The target was the divalent-cation tolerance protein CutA from the Bacteroidota/Chlorobiota group.

Target sequence: MEKNQDLQIVFVTTNHYENASMMARNIISEQLAACCSVVPNVTSFYNWEEKLIENNEYMMIIKTTAEKLNDLENRIQQLHEYEIPEIIAIPASSVSLSYLNWMNRVLPSNDNNL

Starting antibody Fv, numbered sequentially along each chain: VH: EVQLVESGGGLIQPGGSLRLSCAASGLDPRSRRMSWVRQAPGKGLEWVSVIINERKTYYADSVKGRFTISRDNSKNTLYLQMNSLRAEDTAVYYCARLIGVPDSWGQGTLVTVSS VL: DIQMTQSPSSLSASVGDRVTITCQASQDVLFVFNWYQQKPGKAPKLLIYDASKLKTGVPSRFSGSGSGTDFTFTISSLQPEDIATYYCQQYSYFPYTFGQGTRLEIK

A model of the two together, with the target as the first chain:
Amino acid sequence: MEKNQDLQIVFVTTNHYENASMMARNIISEQLAACCSVVPNVTSFYNWEEKLIENNEYMMIIKTTAEKLNDLENRIQQLHEYEIPEIIAIPASSVSLSYLNWMNRVLPSNDNNL
Amino acid sequence: EVQLVESGGGLIQPGGSLRLSCAASGLDPRSRRMSWVRQAPGKGLEWVSVIINERKTYYADSVKGRFTISRDNSKNTLYLQMNSLRAEDTAVYYCARLIGVPDSWGQGTLVTVSS
Amino acid sequence: DIQMTQSPSSLSASVGDRVTITCQASQDVLFVFNWYQQKPGKAPKLLIYDASKLKTGVPSRFSGSGSGTDFTFTISSLQPEDIATYYCQQYSYFPYTFGQGTRLEIK
Repeated sequence: MEKNQDLQIVFVTTNHYENASMMARNIISEQLAACCSVVPNVTSFYNWEEKLIENNEYMMIIKTTAEKLNDLENRIQQLHEYEIPEIIAIPASSVSLSYLNWMNRVLPSNDNNL
Repeated sequence: EVQLVESGGGLIQPGGSLRLSCAASGLDPRSRRMSWVRQAPGKGLEWVSVIINERKTYYADSVKGRFTISRDNSKNTLYLQMNSLRAEDTAVYYCARLIGVPDSWGQGTLVTVSS
Repeated sequence: DIQMTQSPSSLSASVGDRVTITCQASQDVLFVFNWYQQKPGKAPKLLIYDASKLKTGVPSRFSGSGSGTDFTFTISSLQPEDIATYYCQQYSYFPYTFGQGTRLEIK
């Protein structure tokens, strides 16, 4: 396992598979993310407009780099159907070398050649 | 299912103002993004405006500075305030959800701008 | 602004014919792209979303393909009820834009 300073895992939820799928196809195509997984059947509990909401949702698990985070967020905000989409990034502490190498190949930046 | 009904269209003189309404039902309260789309008689569809939330609104260049999109979430109602109306604003105005599925369109309301 | 150019602007075909309509975007819009059907006096109906995905309840004779700047809409076997105007639309970037429409008629 390699210590990682750059890999980001981004969580996004949405209400329909079709919206998640559309966002995933587009962010991968734009090279804003290397991979996006969509997890169905997520039950979400939260307060919205002073009501407790219990809803079935879809969770997107997006793998990208810190360099891409701002552009990724902006694009998800543009494409997402929610007024206030959940977009949360966490750094990966370690990653396997082969996966990291693959990510760097599919998600090049000016600095990836170093 | 999302149901949309427009109202407030009518005949107005150039330079006048008009406010359109779109009553919505079945909206997900987290997802109230809505657009206005217009269609001049015998012509194609033209996107006019979208409201994502109270701080994020976007407009077609043809209406910027003259039209204002807003909403009242307590009434589930979308508005289009149209000022400084011109003959080329004559159209059927639809409220619509334009991002993939689920889609929804109202029946449209006619705005006629003529002397 | 992204210009969406449909071809042809009008089309006449016989029942059972394969019909193809194209749409070209002036900039890359990826897959953020829809096809609509509009019958006279009615609001548009979504047929194809995300460039190629068929909306639930839409007959399988309708299909879409393409990405980026070049998109194709196909009716594999034209039916009488398919008389309509068809519009492409991008929503990749603001302002959202529609093609000018393709009027489809039966010979």

All structures and binding effects described here were computed rather than measured.

The first candidate combined heavy-chain S31A and I99M. Ser31 had hydrogen-bonded to target Glu81, while Ile99 only grazed target Asn19. Carrying both mutations, the binder was predicted to bind better than the starting design, and it became the baseline. Ala31 lay against target Glu81 and Tyr82, and Met99 reached target Leu79. Added nonpolar contact may have outweighed the lost hydrogen bonding.

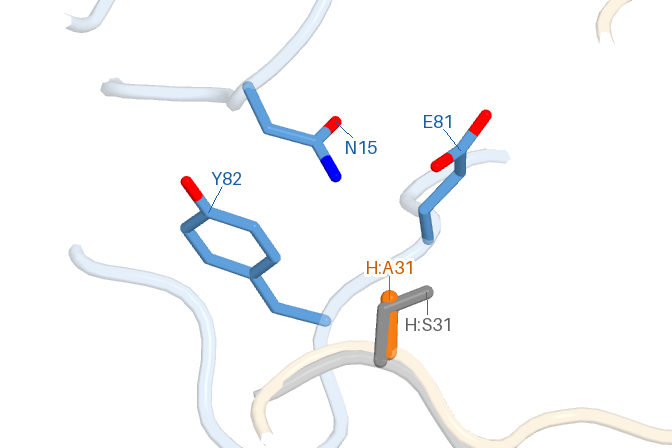
Heavy-chain S31A near target Glu81 and Tyr82, with the old side chain gray, the new one orange and target residues blue. Dashes in these pictures mark polar contacts in a single prediction; the text counts only contacts that most of the models share.

Heavy-chain V101Y and P102S replaced CDR-H3 residues that rested on target Glu18 and His16, respectively. The modeled interaction benefited, and both mutations were kept. Tyr101 covered His16 and Glu18 together, while Ser102 hydrogen-bonded to target Glu81. These gains apparently offset the loss of a salt bridge between light-chain Asp50 and target Arg25. Heavy-chain Met99 shifted from Leu79 to Glu81.

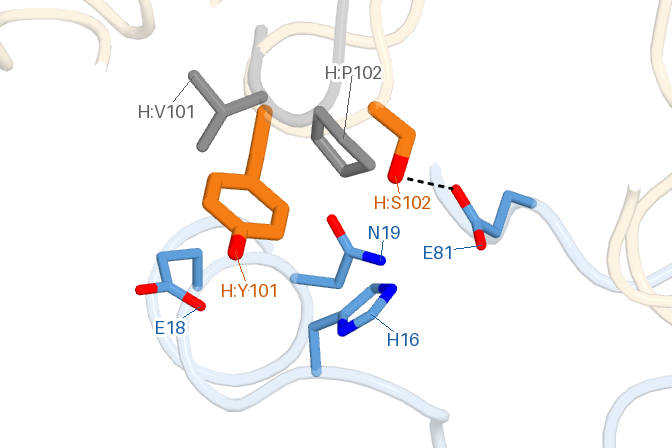
Heavy-chain V101Y and P102S with target His16, Glu18 and Glu81.

The next candidate paired heavy-chain P29L with light-chain L30R. The backbone of Pro29 had hydrogen-bonded to target Trp48, and Leu30 had touched target Asn26 and Glu30. Predicted binding held steady, so the baseline stood. Leu29 preserved the bond, which required no particular side chain, and Arg30 met Glu30 without forming a salt bridge.

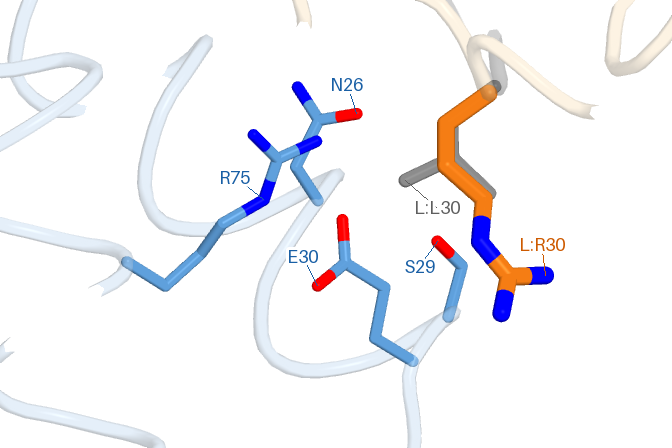
Light-chain L30R with target Asn26 and Glu30.

Heavy-chain Y101Q and S102T altered the tyrosine covering target His16 and Glu18 and the serine bonded to target Glu81. The computed result was a setback. Thr102 kept the hydrogen bond, but Gln101 reached only Glu18, suggesting that the aromatic contact with His16 mattered.

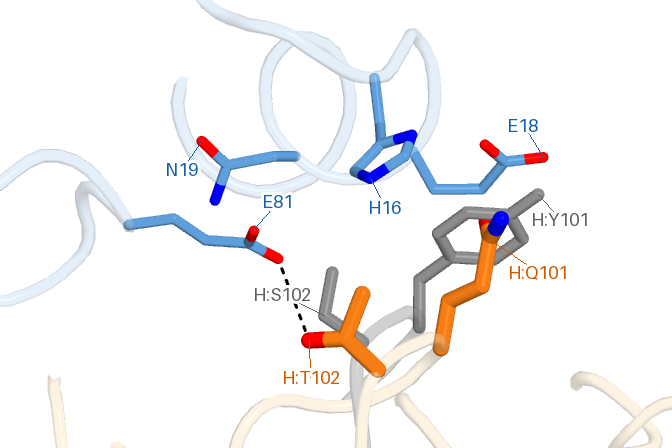
Heavy-chain Y101Q and S102T with target His16, Glu18 and Glu81.

Heavy-chain R30Y was then combined with light-chain F31L. Arg30 had lain against target Tyr46, Trp48, Asn55 and Tyr82, hydrogen-bonding to both tyrosines and forming a salt bridge with Glu57. Phe31 had rested on target Arg25. Modeling suggested that the binder lost a great deal of affinity. Tyr30 occupied the same site and bonded to Asn55, but lacked the salt bridge and the bonds to the tyrosines, while Leu31 scarcely reached Arg25. Both changes probably contributed.

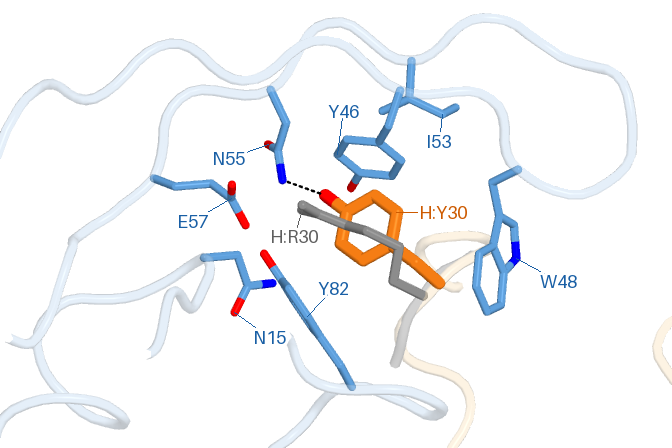
Heavy-chain R30Y among target Tyr46, Trp48, Asn55, Glu57 and Tyr82.

Another candidate joined heavy-chain R30Y to S102T, changing the partners of target Glu57 and Glu81. With these mutations, the binder was predicted to bind worse than the baseline. Tyr30 again could not replace the charge pairing, the likely common cause. Thr102 also made no stable contact this time, although heavy-chain Tyr101 gained hydrogen bonds to target His16 and Glu81.

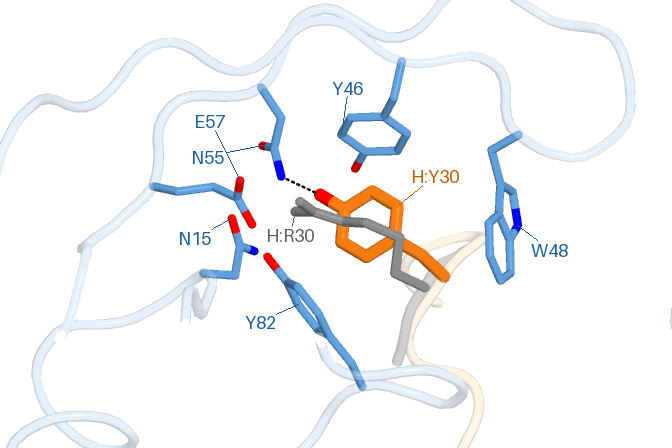
Heavy-chain R30Y with target Trp48, Asn55, Glu57 and Tyr82.

Heavy-chain Y101P and S102G removed the ring lying on target His16 and Glu18 and the hydroxyl bonded to target Glu81. The predicted interaction suffered. Pro101 touched only Glu18, and Gly102 had no lasting contact, so the loop presumably lost support on both sides.

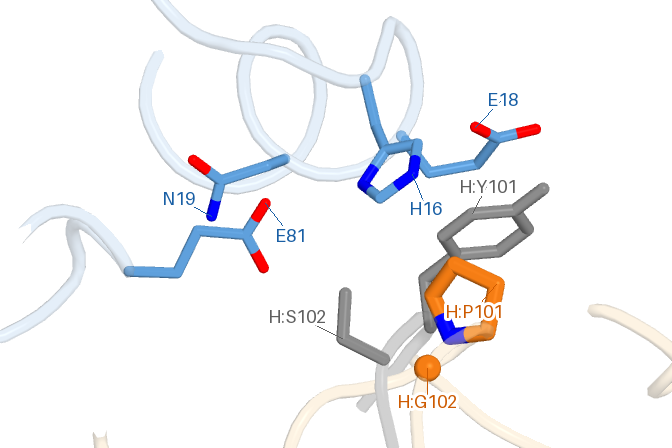
Heavy-chain Y101P and S102G with target His16, Glu18 and Glu81.

Heavy-chain P29M and R30I changed the proline bonded to target Trp48 and the arginine bridging to target Glu57. Their introduction gave far looser predicted binding. No reliable bound structure emerged, so contacts could not explain the result. Since leucine had been tolerated at position 29, suspicion fell mainly on the loss of Arg30.

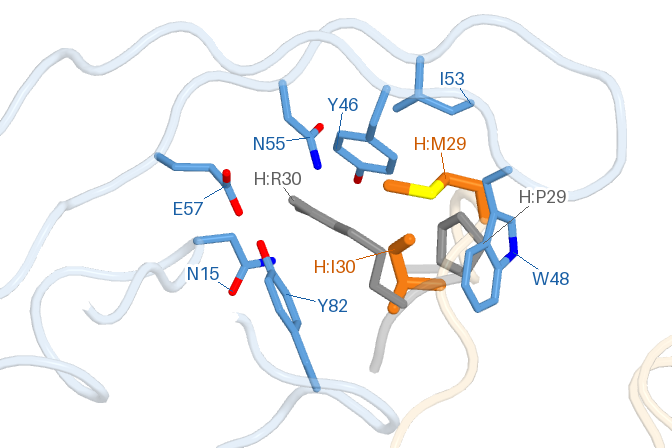
Heavy-chain P29M and R30I with target Tyr46, Trp48, Glu57 and Tyr82.

Heavy-chain R33Q was tested with light-chain S92R. Arg33 had hydrogen-bonded to the target backbone at Gln77, Gln78 and His80, and Ser92 to target Arg75. In the model, the pair amounted to a setback. Gln33 made no stable contact. Arg92 gained a salt bridge to target Glu30 and a hydrogen bond to Asn26, but sat close to Arg75. The lost backbone bonds, charge repulsion or both may have been responsible.

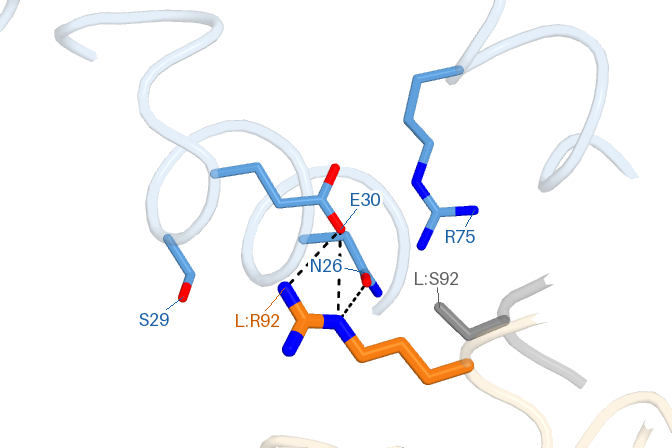
Light-chain S92R with target Asn26, Glu30 and Arg75.

Light-chain L30V and Y49T shortened a leucine touching target Asn26 and Glu30 and a framework tyrosine that only brushed target Glu18. Modeling suggested that the binder retained its affinity, and the baseline was unchanged. Val30 kept the leucine's partners, and Thr49, now out of contact, seemingly had little to lose. Light-chain Asp50 regained its salt bridge to target Arg25 without evident net benefit.

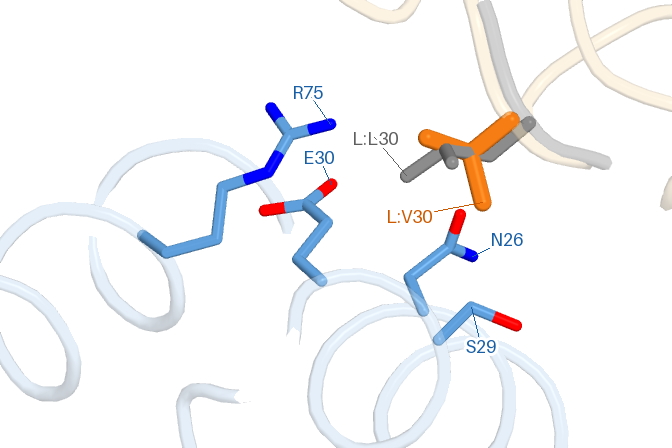
Light-chain L30V with target Asn26 and Glu30.

Heavy-chain R30F and Y101K replaced the arginine paired with target Glu57 and the tyrosine spanning target His16 and Glu18. This candidate was expected to bind worse than the baseline. Phe30 lay among the target's aromatic residues without the arginine's polar side-chain bonds, and Lys101 formed a salt bridge with Glu18 but left His16. The new charge pair apparently could not compensate.

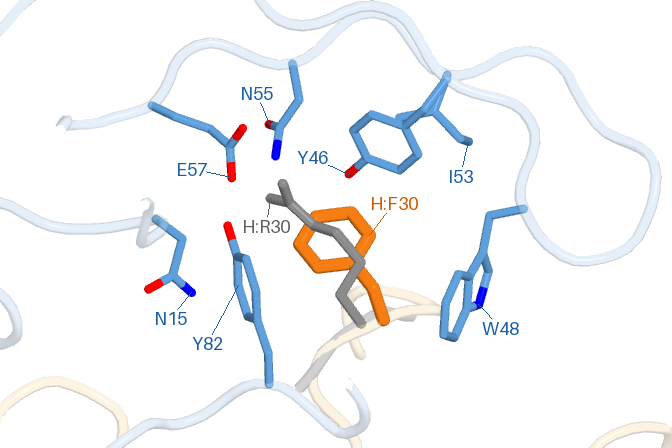
Heavy-chain R30F among target Tyr46, Trp48, Glu57 and Tyr82.

In heavy-chain I52G and Y101S, the isoleucine had only skimmed target Glu83, whereas the tyrosine had covered target His16 and Glu18. The computed interaction weakened. Gly52 remained marginal and Ser101 touched only Glu18, again implicating the His16 contact, though glycine might also have loosened CDR-H2.

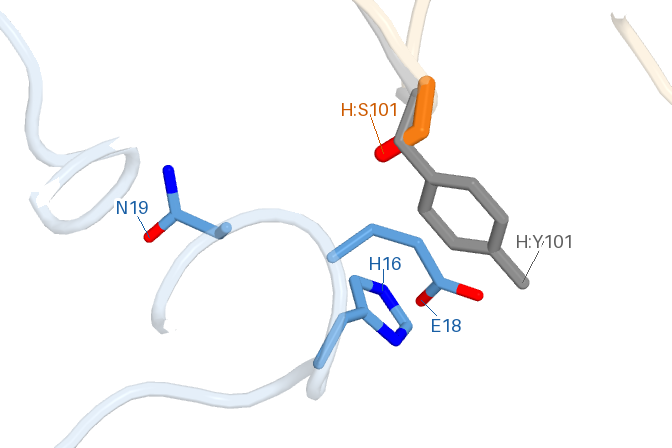
Heavy-chain Y101S with target His16 and Glu18.

Heavy-chain Y101H and light-chain F31L exchanged the rings resting on target His16 and Glu18 and on target Arg25, respectively. Introducing them led to looser binding in the model. His101, although aromatic, did not engage His16, and Leu31 made only glancing contact with target Arg25 and Asn26. Both positions seemed to prefer a larger ring.

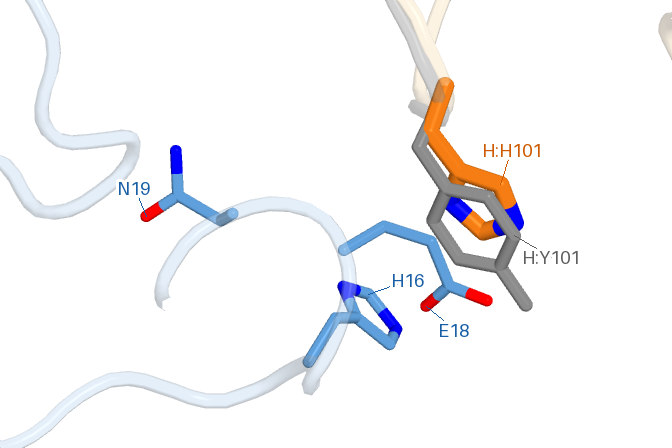
Heavy-chain Y101H with target His16 and Glu18.

Light-chain L30F and Y91H changed the leucine against target Asn26 and Glu30 and a tyrosine at the fringe of target Met22. The prediction was an improvement, and this candidate became the baseline. Phe30 lay on Glu30, while His91 made no stable contact. Light-chain Phe31 gained contact with Asn26, and light-chain Asp50 a backbone hydrogen bond with target Arg25. Better seating of CDR-L1 was plausible, but neither mutation was tested alone.

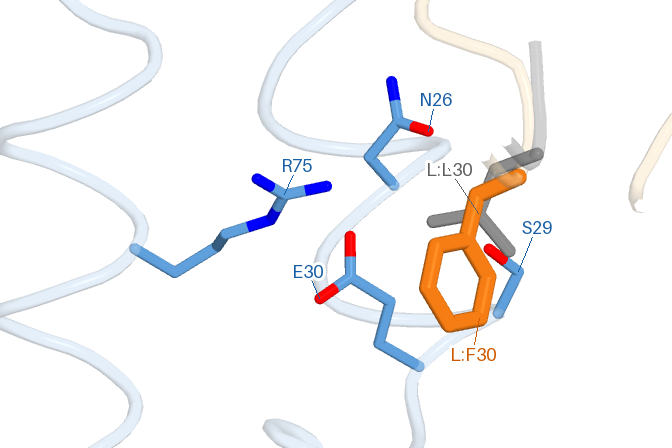
Light-chain L30F with target Asn26 and Glu30.

Heavy-chain Y101P and light-chain F30G removed the rings lying on target His16 and Glu18 and on target Glu30. Modeling suggested that the binder lost affinity. Pro101 again met only Glu18, and Gly30 merely brushed target Asn26, so reduced contact by both chains was the likely cause.

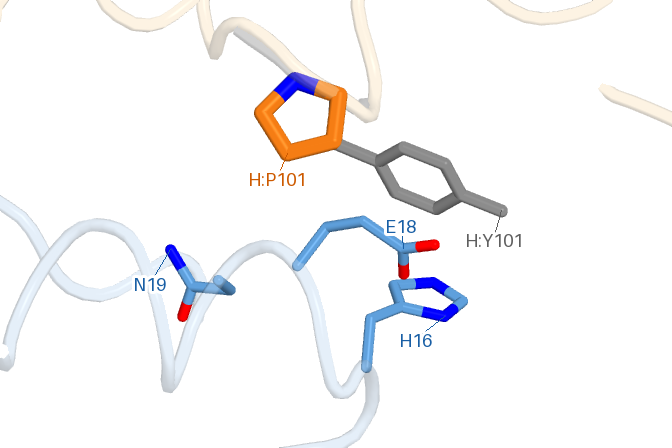
Heavy-chain Y101P with target His16 and Glu18.

Light-chain F31I and Y49K came next. Phe31 had contacted target Arg25, Asn26 and Ser29, with a backbone hydrogen bond to Asn26, while Tyr49 grazed target Glu18. Carrying the pair, the binder was predicted to bind worse than the baseline. Ile31 lost Asn26, Lys49 found no partner, and heavy-chain Ser102 lost its bond to target Glu81. As with leucine, a branched side chain seemed a poor substitute for the flat ring.

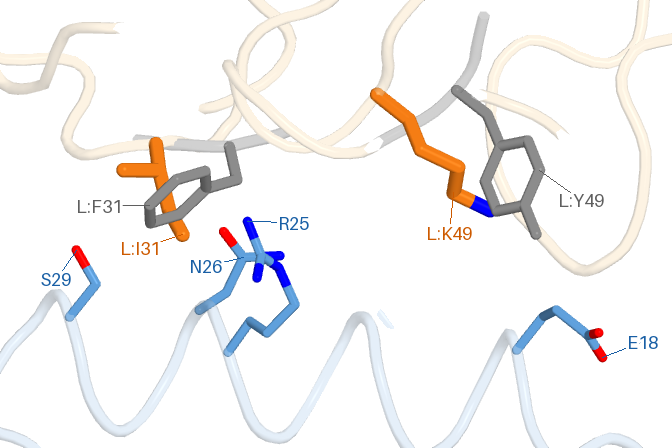
Light-chain F31I and Y49K with target Glu18, Arg25, Asn26 and Ser29.

Heavy-chain R32N and S102D replaced an arginine salt-bridged to target Glu49 and the serine bonded to target Glu81. The modeled interaction suffered severely. Neither new residue made a firm contact, and heavy-chain Arg97 lost its salt bridge to Glu81. Removing a positive charge and adding a negative one probably suited this acidic surface badly.

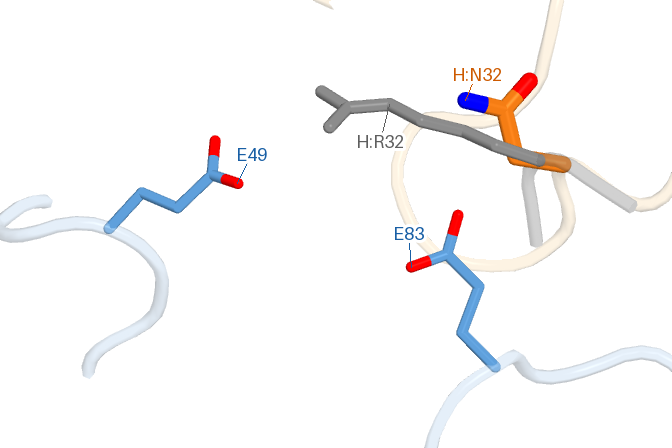
Heavy-chain R32N with target Glu49 and Glu83.

Light-chain S52D was combined with H91Y, which restored the original tyrosine. Ser52 had just reached target Arg25, and His91 had no stable partner. Their introduction gave tighter predicted binding, and both were kept. Asp52 formed a salt bridge with Arg25, whereas Tyr91 only grazed target Met22, making the charge pair the likelier source of the gain.

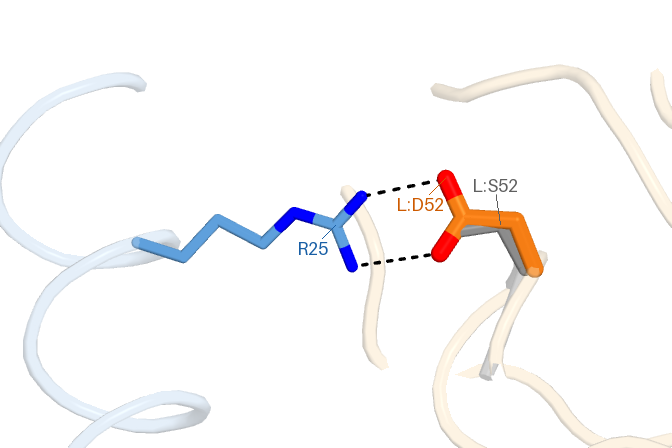
Light-chain S52D with target Arg25.

This candidate was the best overall, with a confidently modeled interface and far better predicted binding than the starting design. It carried heavy-chain S31A, I99M, V101Y and P102S, and light-chain L30F and S52D.

Final sequence: VH: EVQLVESGGGLIQPGGSLRLSCAASGLDPRARRMSWVRQAPGKGLEWVSVIINERKTYYADSVKGRFTISRDNSKNTLYLQMNSLRAEDTAVYYCARLMGYSDSWGQGTLVTVSS VL: DIQMTQSPSSLSASVGDRVTITCQASQDVFFVFNWYQQKPGKAPKLLIYDADKLKTGVPSRFSGSGSGTDFTFTISSLQPEDIATYYCQQYSYFPYTFGQGTRLEIK

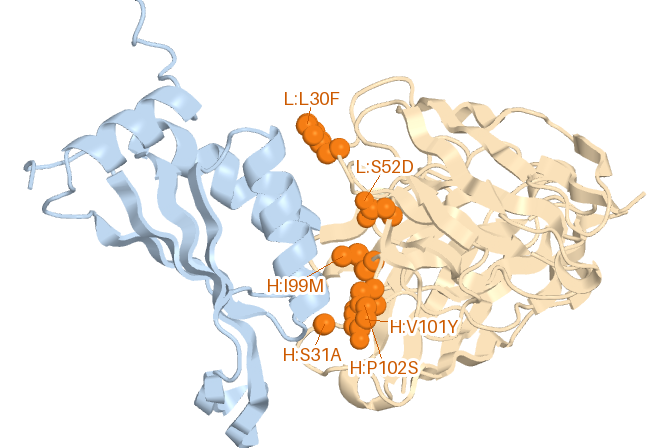
The final complex, with the target pale blue, the binder pale orange and side chains differing from the start shown as orange spheres.

Taken together, the predictions favored positive heavy-chain residues against the target's acidic loops and strands. Arg30 appeared central, fitting among target Tyr46, Trp48 and Tyr82 while pairing with Glu57. Heavy-chain Arg32, Arg71 and Arg97 paired with target Glu49, Glu83 and Glu81, and Arg33 bonded to the target backbone. The better heavy chains also had alanine at 31, methionine at 99, tyrosine at 101 to span target His16 and Glu18, and serine at 102 to bond with Glu81.

On the light chain, the models favored phenylalanine at 31 against target Arg25 and Asn26, aspartate at 52 opposite Arg25, and serine at 92 beside target Arg75. Position 30 accepted several side chains, with phenylalanine in the best design. Although mutations were always tested in pairs, the predictions argued against aromatic or aliphatic replacements for heavy-chain Arg30, giving up heavy-chain Tyr101 or light-chain Phe31, and placing like charges near target Glu81 or Arg75.